Designing a minibinder against a Thermoprotei glycerophosphodiester phosphodiesterase

The binder covers a patch of this enzyme formed by helices and a proline-rich loop, where hydrophobic side chains lie among lysines. All structures and binding outcomes here are computer predictions, with nothing measured.

Target sequence: MVSDVISFLSRKPFSIIGHRGAKGLGLDCENTLKGISYALNLGVDLVEVDVRLSKDKVPIILHDEDFGRVANVSLKPRDLLYDEIKLKIRIGGTEPVPSLREVLECVNGQSGLFIEIKEPEAVNPVLNVLKEYKYPEWVAIVSFHEEVLEKIAYMKPEIVTGLIYAKPPGKIIEAKKLKAKIVLPHFRLATAKAIAFAHKLKLKVVAWTVNKPEQIIKLAANKVDAIATDYPETALKTREKYKNKVKF

Starting binder: DELDDFFDEFGKFYGLSKDIVKKMKKMFKNLDDSNLADEIFDFLSKLDDEKKKLAIKMFQYALLL

Folding the sequences together gives this model.
């Protein structure tokens, strides 16, 4: 019926994750229902979104600490009530800021969903939203912060987690100790040896952010499980080309 | 060769014993061994925290070579 998040990460030769939905299409498609819907309609295997908290602790979707870049408003979500954000802030001039609840309703098991938590204080509000949806199996929580993974492993160990890292030498062993099922290296750290080792530890490997077809092809040759990309249409076309080339 | 040099130089620089370096190098050369996960965690569990952190760092840097 509805696949779990690990199943969505198991597409051959690799899975494709729409980064912030479809960030490369423009501001109105970055962490918006418009960008998420576009990526879903293309047939991506997963989407990824970034979570922050409003003043009243509602999980909303935003990458930056403020709305300056995406909405030309120098205000922070922590200084605004959710209702104010919804009424006043327009991403790319047109799109409302989604809540996490709205993202869950939009995705609704059609793809996997990565929820990136940037700070430990958002763990409980995010878990409360997930509880309302009976902890959907198509969701994983990912973070740079080991403390986020530790809290989830303690509070709700059934939730799939992933550890994100960008600095050598990476954190594959640390992720296994933290009970993660996923490691998310910057693509430069996703060597064939690193991927093979992660697989021996029964971890999925998601490289980010991979936008160029030649980089996608290299990661496929290294046997990566998935890529996160700003350009899901380009990635889907590149995967099709790769499949046809391997057959020859 | 570059791999052997890396392990040996890392061990020398950080003061890891030759036994630790040789064991980690052997495990690295057998990355496709089905018992690798059990072997590496069993070995690491026998090290004090300082040596454990260095051995993990050495192994994971080698994955980037």
């Amino acid at each position: 019926m509805v696949s779990d998040v690990i199943s969505f990460l198991s597409r051959k030769p690799f899975s494709i994750i729409g980064h912030r939905g479809a960030k490369g299409l423009g501001l109105d498609c970055e962490n918006t229902l418009k960008g998420i819907s576009y990526a879903l309609n293309l047939g991506v295997d997963l989407v990824e979104v970034d979570v922050r908290l409003s003043k009243d602790k509602v999980p909303i979707i935003l990458h930056d600490e403020d709305f300056g870049r995406v909405a030309n408003v120098s205000l922070k979500p922590r200084d605004l009530l959710y209702d104010e954000i919804k009424l006043k802030i327009r991403i790319g001039g047109t799109e409302p800021v989604p809540s996490l609840r709205e993202v869950l309703e939009c995705v609704n098991g059609q793809s996997g969903l990565f929820i990136e938590i940037k700070e430990p204080e958002a763990v409980n509000p995010v878990l409360n939203v997930l509880k309302e949806y009976k902890y959907p199996e198509w969701v994983a929580i990912v973070s740079f912060h080991e403390e986020v993974l530790e809290k989830i492993a303690y509070m709700k160990p059934e939730i799939v987690t992933g550890l994100i890292y960008a600095k050598p030498p990476g954190k594959i062993i640390e992720a296994k100790k933290l009970k993660a099922k996923i490691v998310l290296p910057h693509f430069r750290l996703a060597t064939a040896k690193a991927i093979a080792f992660a697989h021996k530890l029964k971890l999925k490997v998601v490289a980010w952010t991979v936008n160029k077809p030649e980089q996608i092809i290299k990661l496929a040759a290294n046997k990566v499980d998935a890529i996160a990309t700003d350009y899901p249409e380009t990635a889907l076309k590149t995967r099709e080309k790769y499949k046809n080339k391997v057959k020859f | 060769d570059e791999l052997d040099d890396f392990f040996d130089e890392f061990g020398k620089f950080y003061g890891l014993s030759k036994d630790i370096v040789k064991k980690m190098k052997k495990m690295f050369k057998n990355l496709d061994d089905s018992n690798l996960a059990d072997e590496i965690f069993d070995f690491l569990s026998k090290l004090d925290d300082e040596k454990k952190k260095l051995a993990i760092k050495m192994f994971q840097y080698a994955l980037l070579l």

Residues numbered up to 65 belong to the binder, and higher numbers to the target. Each variant is made from and compared with the parent, the best design so far.

1. What happens on changing alanine 37 to isoleucine, phenylalanine 59 to tyrosine and leucine 64 to lysine? Prediction: affinity falls sharply, and no reliable bound structure emerges. In the parent, Ala37 grazes the target, Phe59 rests on Phe197, and Leu64 lies against Pro168, Pro169 and Leu189. A charge may suit that greasy patch poorly, but the mutations cannot be judged separately.

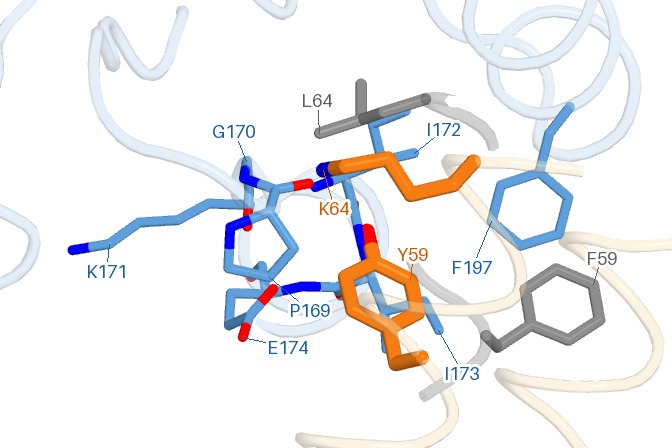
Leucine 64 to lysine and phenylalanine 59 to tyrosine, overlaid on the parent's pose near Pro169 and Phe197, with old side chains gray, new ones orange and target residues blue. The close-ups each come from a single predicted structure, whose polar contacts are dashed; the text follows the consensus of the predictions, so the two can differ.

2. How does isoleucine 56 to asparagine fare? Prediction: binding weakens greatly. Like isoleucine, asparagine touches Ile173, and it adds a hydrogen bond to Glu174. However, Gln60, a turn along helix 4, loses its hydrogen bonds to the backbone of Gly170 and Ile173. The new bond apparently cannot repay that disruption.

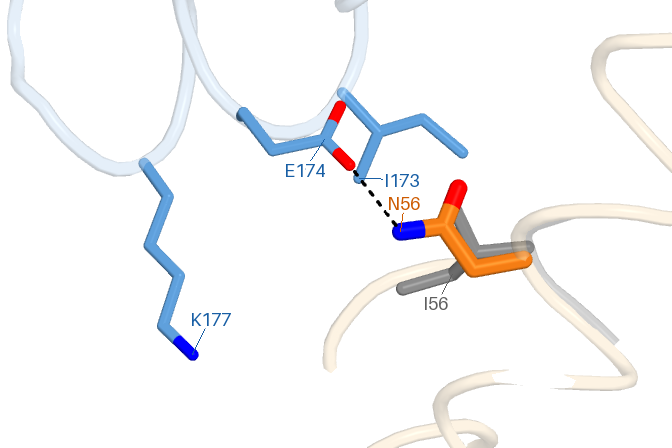
Isoleucine 56 to asparagine, with Ile173, Glu174 and Lys177.

3. What about serine 34 to aspartate, phenylalanine 41 to valine and phenylalanine 59 to valine? Prediction: the variant comes out far behind. Asp34 gains a salt bridge to Lys200, and Val59 still meets Phe197. But Val41, in helix 3, loses the ring's contacts with Ile173, Lys176, Lys177 and Leu201, plausibly the main cost.

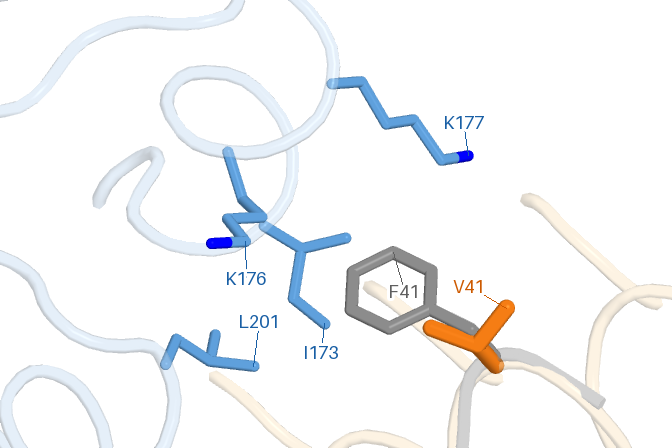
Phenylalanine 41 to valine, with Ile173, Lys176, Lys177 and Leu201.

4. What does alanine 37 to valine do? Prediction: it destabilizes the complex. Valine sits against Lys200 and Leu201, which alanine only brushes, but neighbouring Leu36 comes off Phe197. The extra bulk may unsettle this parent's loop.

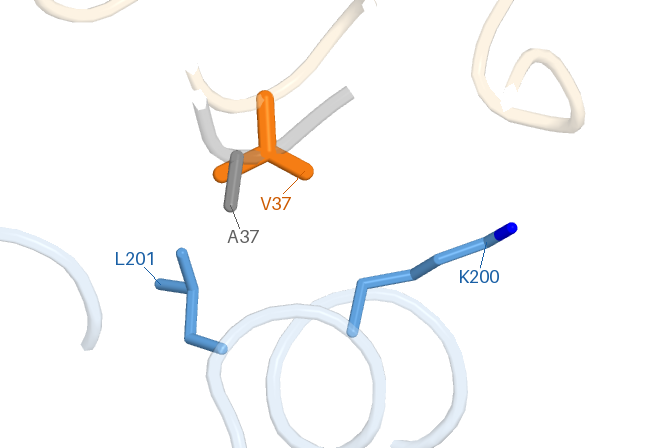
Alanine 37 to valine, with Lys200 and Leu201.

5. What follows from phenylalanine 41 to tryptophan, lysine 52 to leucine and isoleucine 56 to methionine? Prediction: the effect is strongly negative, with no dependable pose. In the parent, Phe41 and Ile56 both cover Ile173, while Lys52 skims Lys177. Tryptophan may crowd the site, though this is not isolated.

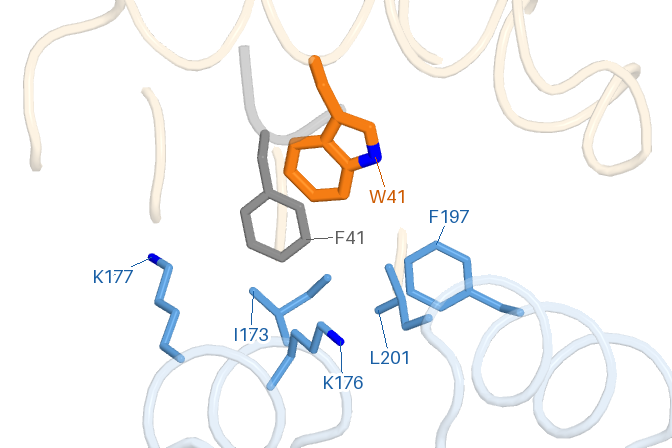
Phenylalanine 41 to tryptophan, with Ile173, Lys176, Phe197 and Leu201.

6. How do aspartate 33 to tryptophan, lysine 57 to tryptophan and leucine 65 to glutamine compare with the parent? Prediction: affinity drops steeply. The tryptophans turn glancing contacts into packing, Trp33 on Lys200 and Trp57 on Pro169, while position 65 still just grazes Lys193. Meanwhile Leu31 leaves Phe197, and Asp32 loses its backbone hydrogen bond to Lys200. Bulk at the rim may displace helix 2.

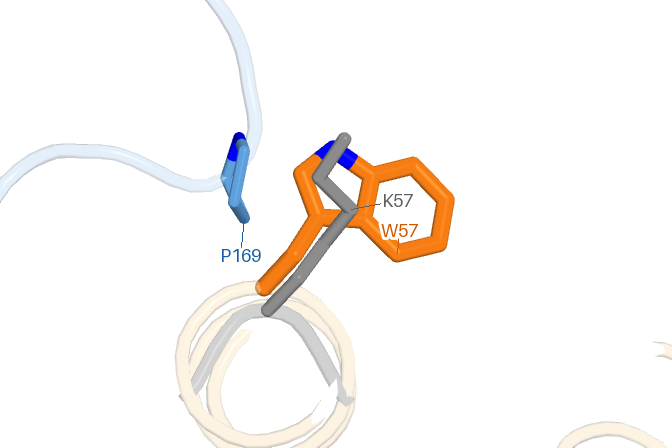
Lysine 57 to tryptophan, with Pro169.

7. What is the effect of leucine 63 to arginine? Prediction: the complex is severely destabilized, and its arrangement becomes uncertain. Leu63, late in helix 4, nestles among Lys193, Ala194 and Phe197, its backbone hydrogen-bonded to Thr191. A long, positive side chain probably fits badly in this hydrophobic spot beside a lysine.

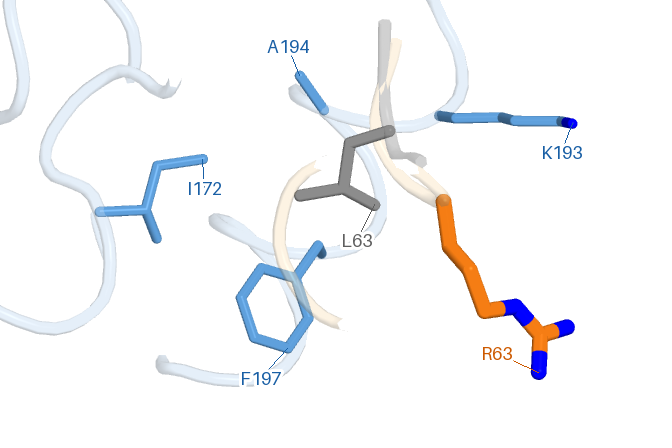
Leucine 63 to arginine, with Lys193, Ala194 and Phe197.

8. What comes of leucine 31 to proline, phenylalanine 59 to leucine and tyrosine 61 to aspartate? Prediction: binding is much weaker, with no trustworthy pose. The parent's Leu31 and Phe59 touch Phe197, and Tyr61 covers Pro168 and Pro169. Proline could distort helix 2, and aspartate offers the target's prolines no ring; either might contribute.

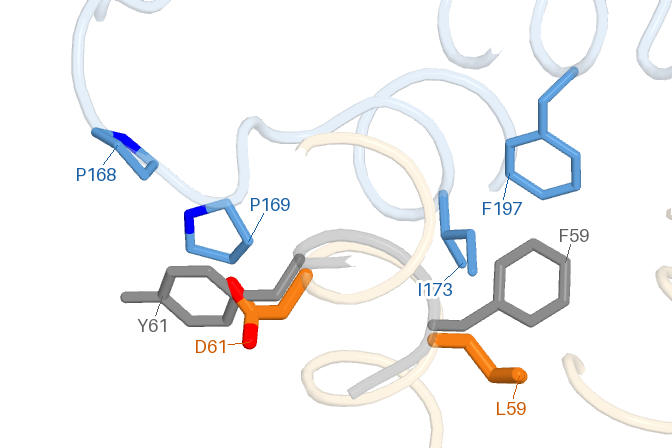
Tyrosine 61 to aspartate and phenylalanine 59 to leucine, with Pro168, Pro169 and Phe197.

9. Where does leucine 36 to aspartate leave the design? Prediction: it comes out behind. This loop leucine lies on Phe197 and Lys200, whereas aspartate makes no lasting target contact. Leu31 gains a backbone hydrogen bond to Lys200, but Ile40 leaves Phe197 and Phe41 leaves Lys177, suggesting that leucine also helps position helix 3.

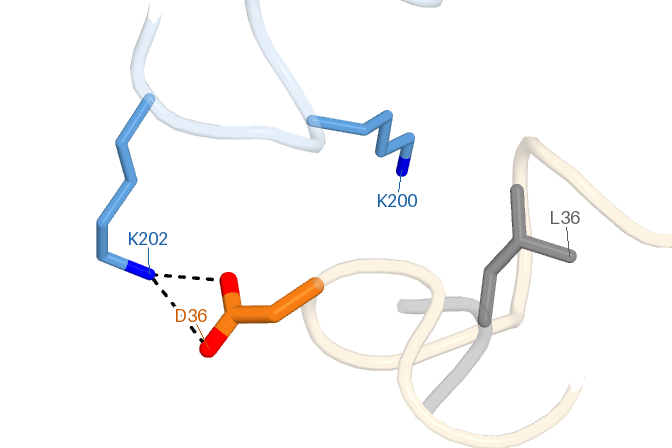
Leucine 36 to aspartate near Lys200 and Lys202, with the old binder overlaid on the new pose.

10. How does aspartate 32 to phenylalanine fare? Prediction: affinity rises, and this variant becomes the parent. The backbone hydrogen bond from this helix 2 position to Lys200 survives, and the ring adds packing on Ala196. Covering that small nonpolar side chain likely explains the gain.

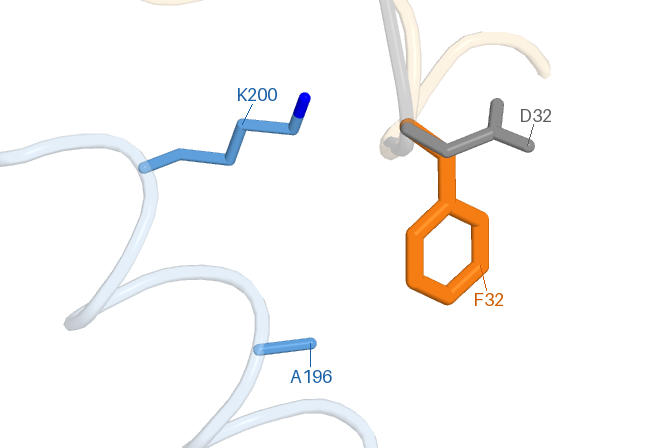
Aspartate 32 to phenylalanine, with Ala196 and Lys200.

11. What does leucine 36 to alanine do? Prediction: the effect is negative. Leucine reaches Phe197, while alanine has no steady hold on the target. Since aspartate also falls behind here, the missing hydrophobic bulk probably matters, whether for contact or for supporting the loop.

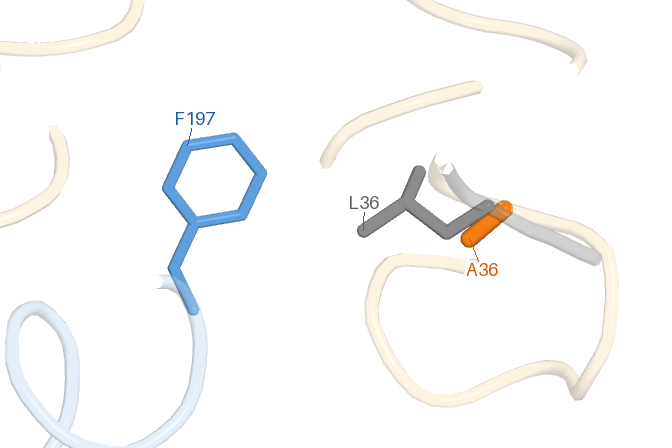
Leucine 36 to alanine, with Phe197.

12. What about leucine 36 to alanine together with lysine 57 to glutamate and leucine 64 to aspartate? Prediction: affinity falls a long way, and no convincing pose remains. Ala36 is already unfavorable alone. The parent's Lys57 hardly meets Pro169, but Leu64 covers Pro168, Pro169 and Leu189, so a charge there may deepen the loss.

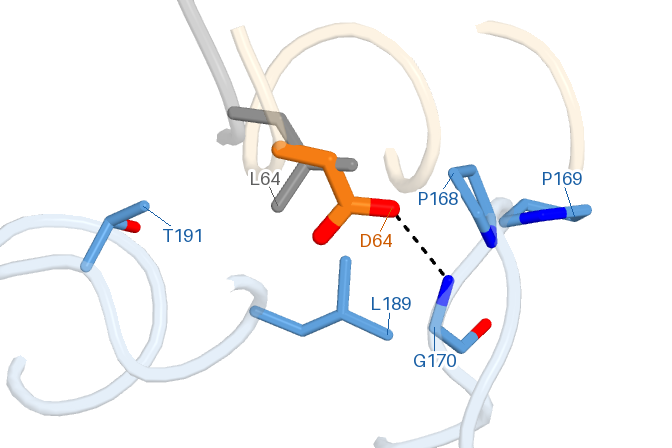
Leucine 64 to aspartate, with Pro168, Pro169 and Leu189.

13. What happens with phenylalanine 41 to tyrosine, leucine 64 to glutamate and leucine 65 to methionine? Prediction: the variant lands far behind. Tyr41 only grazes the site phenylalanine fills. Glu64 keeps Pro169 and Leu189 and hydrogen-bonds to the Gly170 backbone, but loses Pro168. Met65 gives up a faint touch on Lys193, and Gln60 shifts its packing from Pro169 to Gly170. Added polarity at 41 and 64 is a plausible cause.

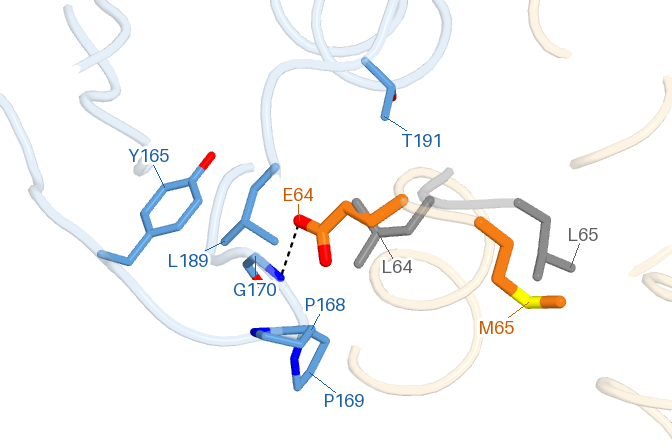
Leucine 64 to glutamate and leucine 65 to methionine, with Pro168, Pro169, Gly170 and Leu189.

14. What results from leucine 31 to phenylalanine, lysine 57 to asparagine and phenylalanine 59 to leucine? Prediction: binding weakens. Positions 31 and 59 stay on Phe197, with Phe31 trading Lys193 for Lys200 and Leu59 adding Ile173; Asn57 remains marginal. Phe32 gains Phe197 but loses its backbone hydrogen bond to Lys200, and Leu36 leaves Phe197. These mixed changes identify no single cause.

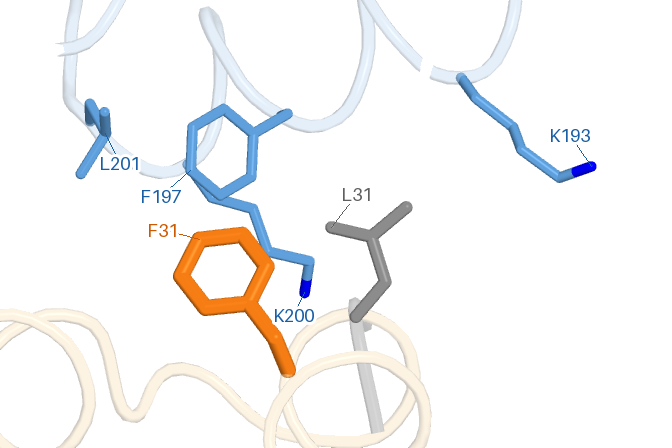
Leucine 31 to phenylalanine, with Lys193, Phe197 and Lys200.

15. How do leucine 31 to valine, asparagine 35 to aspartate and lysine 52 to arginine fare? Prediction: the complex is stabilized, and all three mutations join the parent. Val31 keeps Phe197 but releases Lys193, while Phe32 gains Phe197 and Leu36 loses it. Position 35 stays off the target, and Arg52, like lysine, sits near the similarly charged Lys177. Valine may make room for Phe32, but the contacts do not settle the credit.

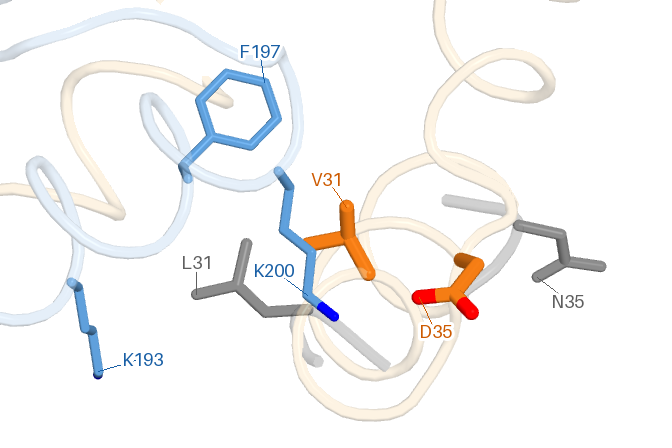
Leucine 31 to valine and asparagine 35 to aspartate, with Lys193, Phe197 and Lys200.

16. What follows from leucine 44 to asparagine, isoleucine 56 to methionine and phenylalanine 59 to leucine? Prediction: the effect is heavily negative. Met56 and Leu59 keep their partners, Ile173 and Phe197, but Asn44 loses leucine's contact with Ile173. Reduced hydrophobic cover there may contribute.

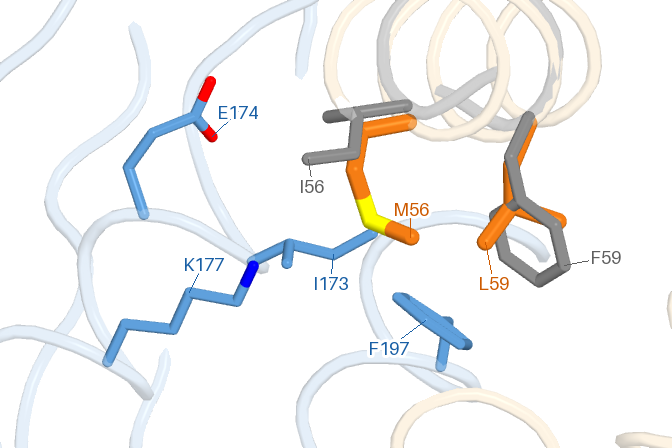
Isoleucine 56 to methionine and phenylalanine 59 to leucine, with Ile173 and Phe197.

17. What about serine 34 to glutamate, lysine 57 to leucine and glutamine 60 to methionine? Prediction: affinity falls drastically, leaving no credible pose. The parent's Ser34 bonds to Lys200 through its backbone, and Lys57 is peripheral. Gln60 hydrogen-bonds to Glu174 and the backbone of Gly170, Ile172 and Ile173. Methionine cannot reproduce that network, making it the likeliest cause.

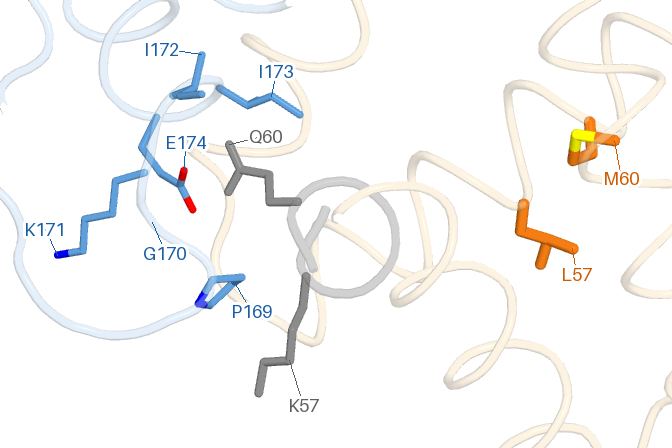
Glutamine 60 to methionine and lysine 57 to leucine, overlaid on the parent's pose beside the stretch from Pro169 to Glu174.

18. What comes of glutamate 9 to aspartate, alanine 37 to valine and lysine 57 to methionine? Prediction: the variant comes out ahead, and all three mutations are kept. Val37 again settles on Lys200 and Leu201, while Ile40 leaves Phe197. Position 9 stays off the target, and position 57 still only brushes Pro169. Valine alone is unfavorable in variant 4, but this parent has no contact between Leu36 and Phe197 to lose. That may explain the difference, as may the accompanying mutations.

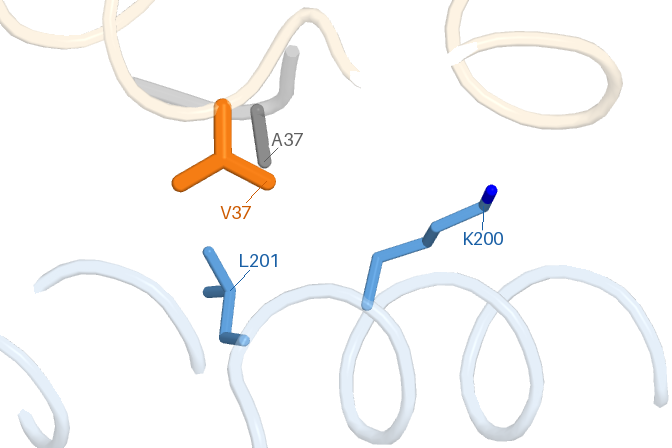
Alanine 37 to valine, with Lys200 and Leu201.

Variant 18 is the best design overall, predicted to bind far more strongly than the start, with a confidently modelled interface. It carries Asp9, Val31, Phe32, Asp35, Val37, Arg52 and Met57.

Final binder: DELDDFFDDFGKFYGLSKDIVKKMKKMFKNVFDSDLVDEIFDFLSKLDDEKRKLAIMMFQYALLL

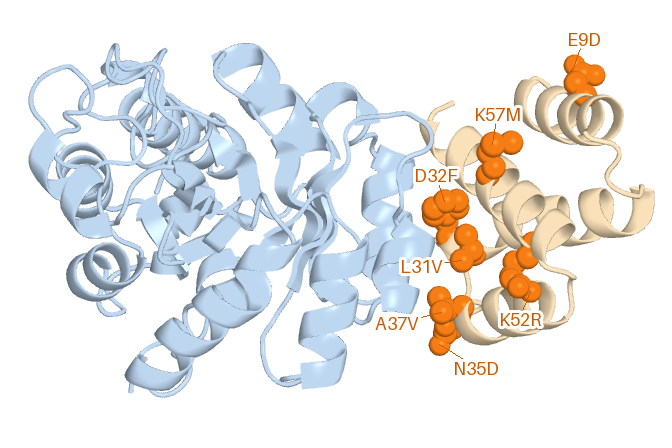
The final complex, with the target pale blue, the binder pale orange and side chains that differ from the start as orange spheres.

The predictions favor hydrophobic cover around a polar anchor. In the binder, Gln60 supplies hydrogen bonds to the target's backbone and Glu174, while Phe41 and Ile56 cover Ile173. Val31, Phe32, Phe59 and Leu63 surround the target's Phe197, with the ring at 32 also reaching Ala196. Tyr61 and Leu64 lie over the target's prolines. Leucine is preferred at 36, and valine at 37 appears to depend on context.

The predictions disfavor charge at 36 and 63, and asparagine at 56. Judging only from combined mutations, they also discourage charge at 64, replacing Phe41, Phe59 or Gln60, and adding tryptophans at the rim. A new hydrogen bond or salt bridge is not expected to help when it comes at the expense of the central contacts.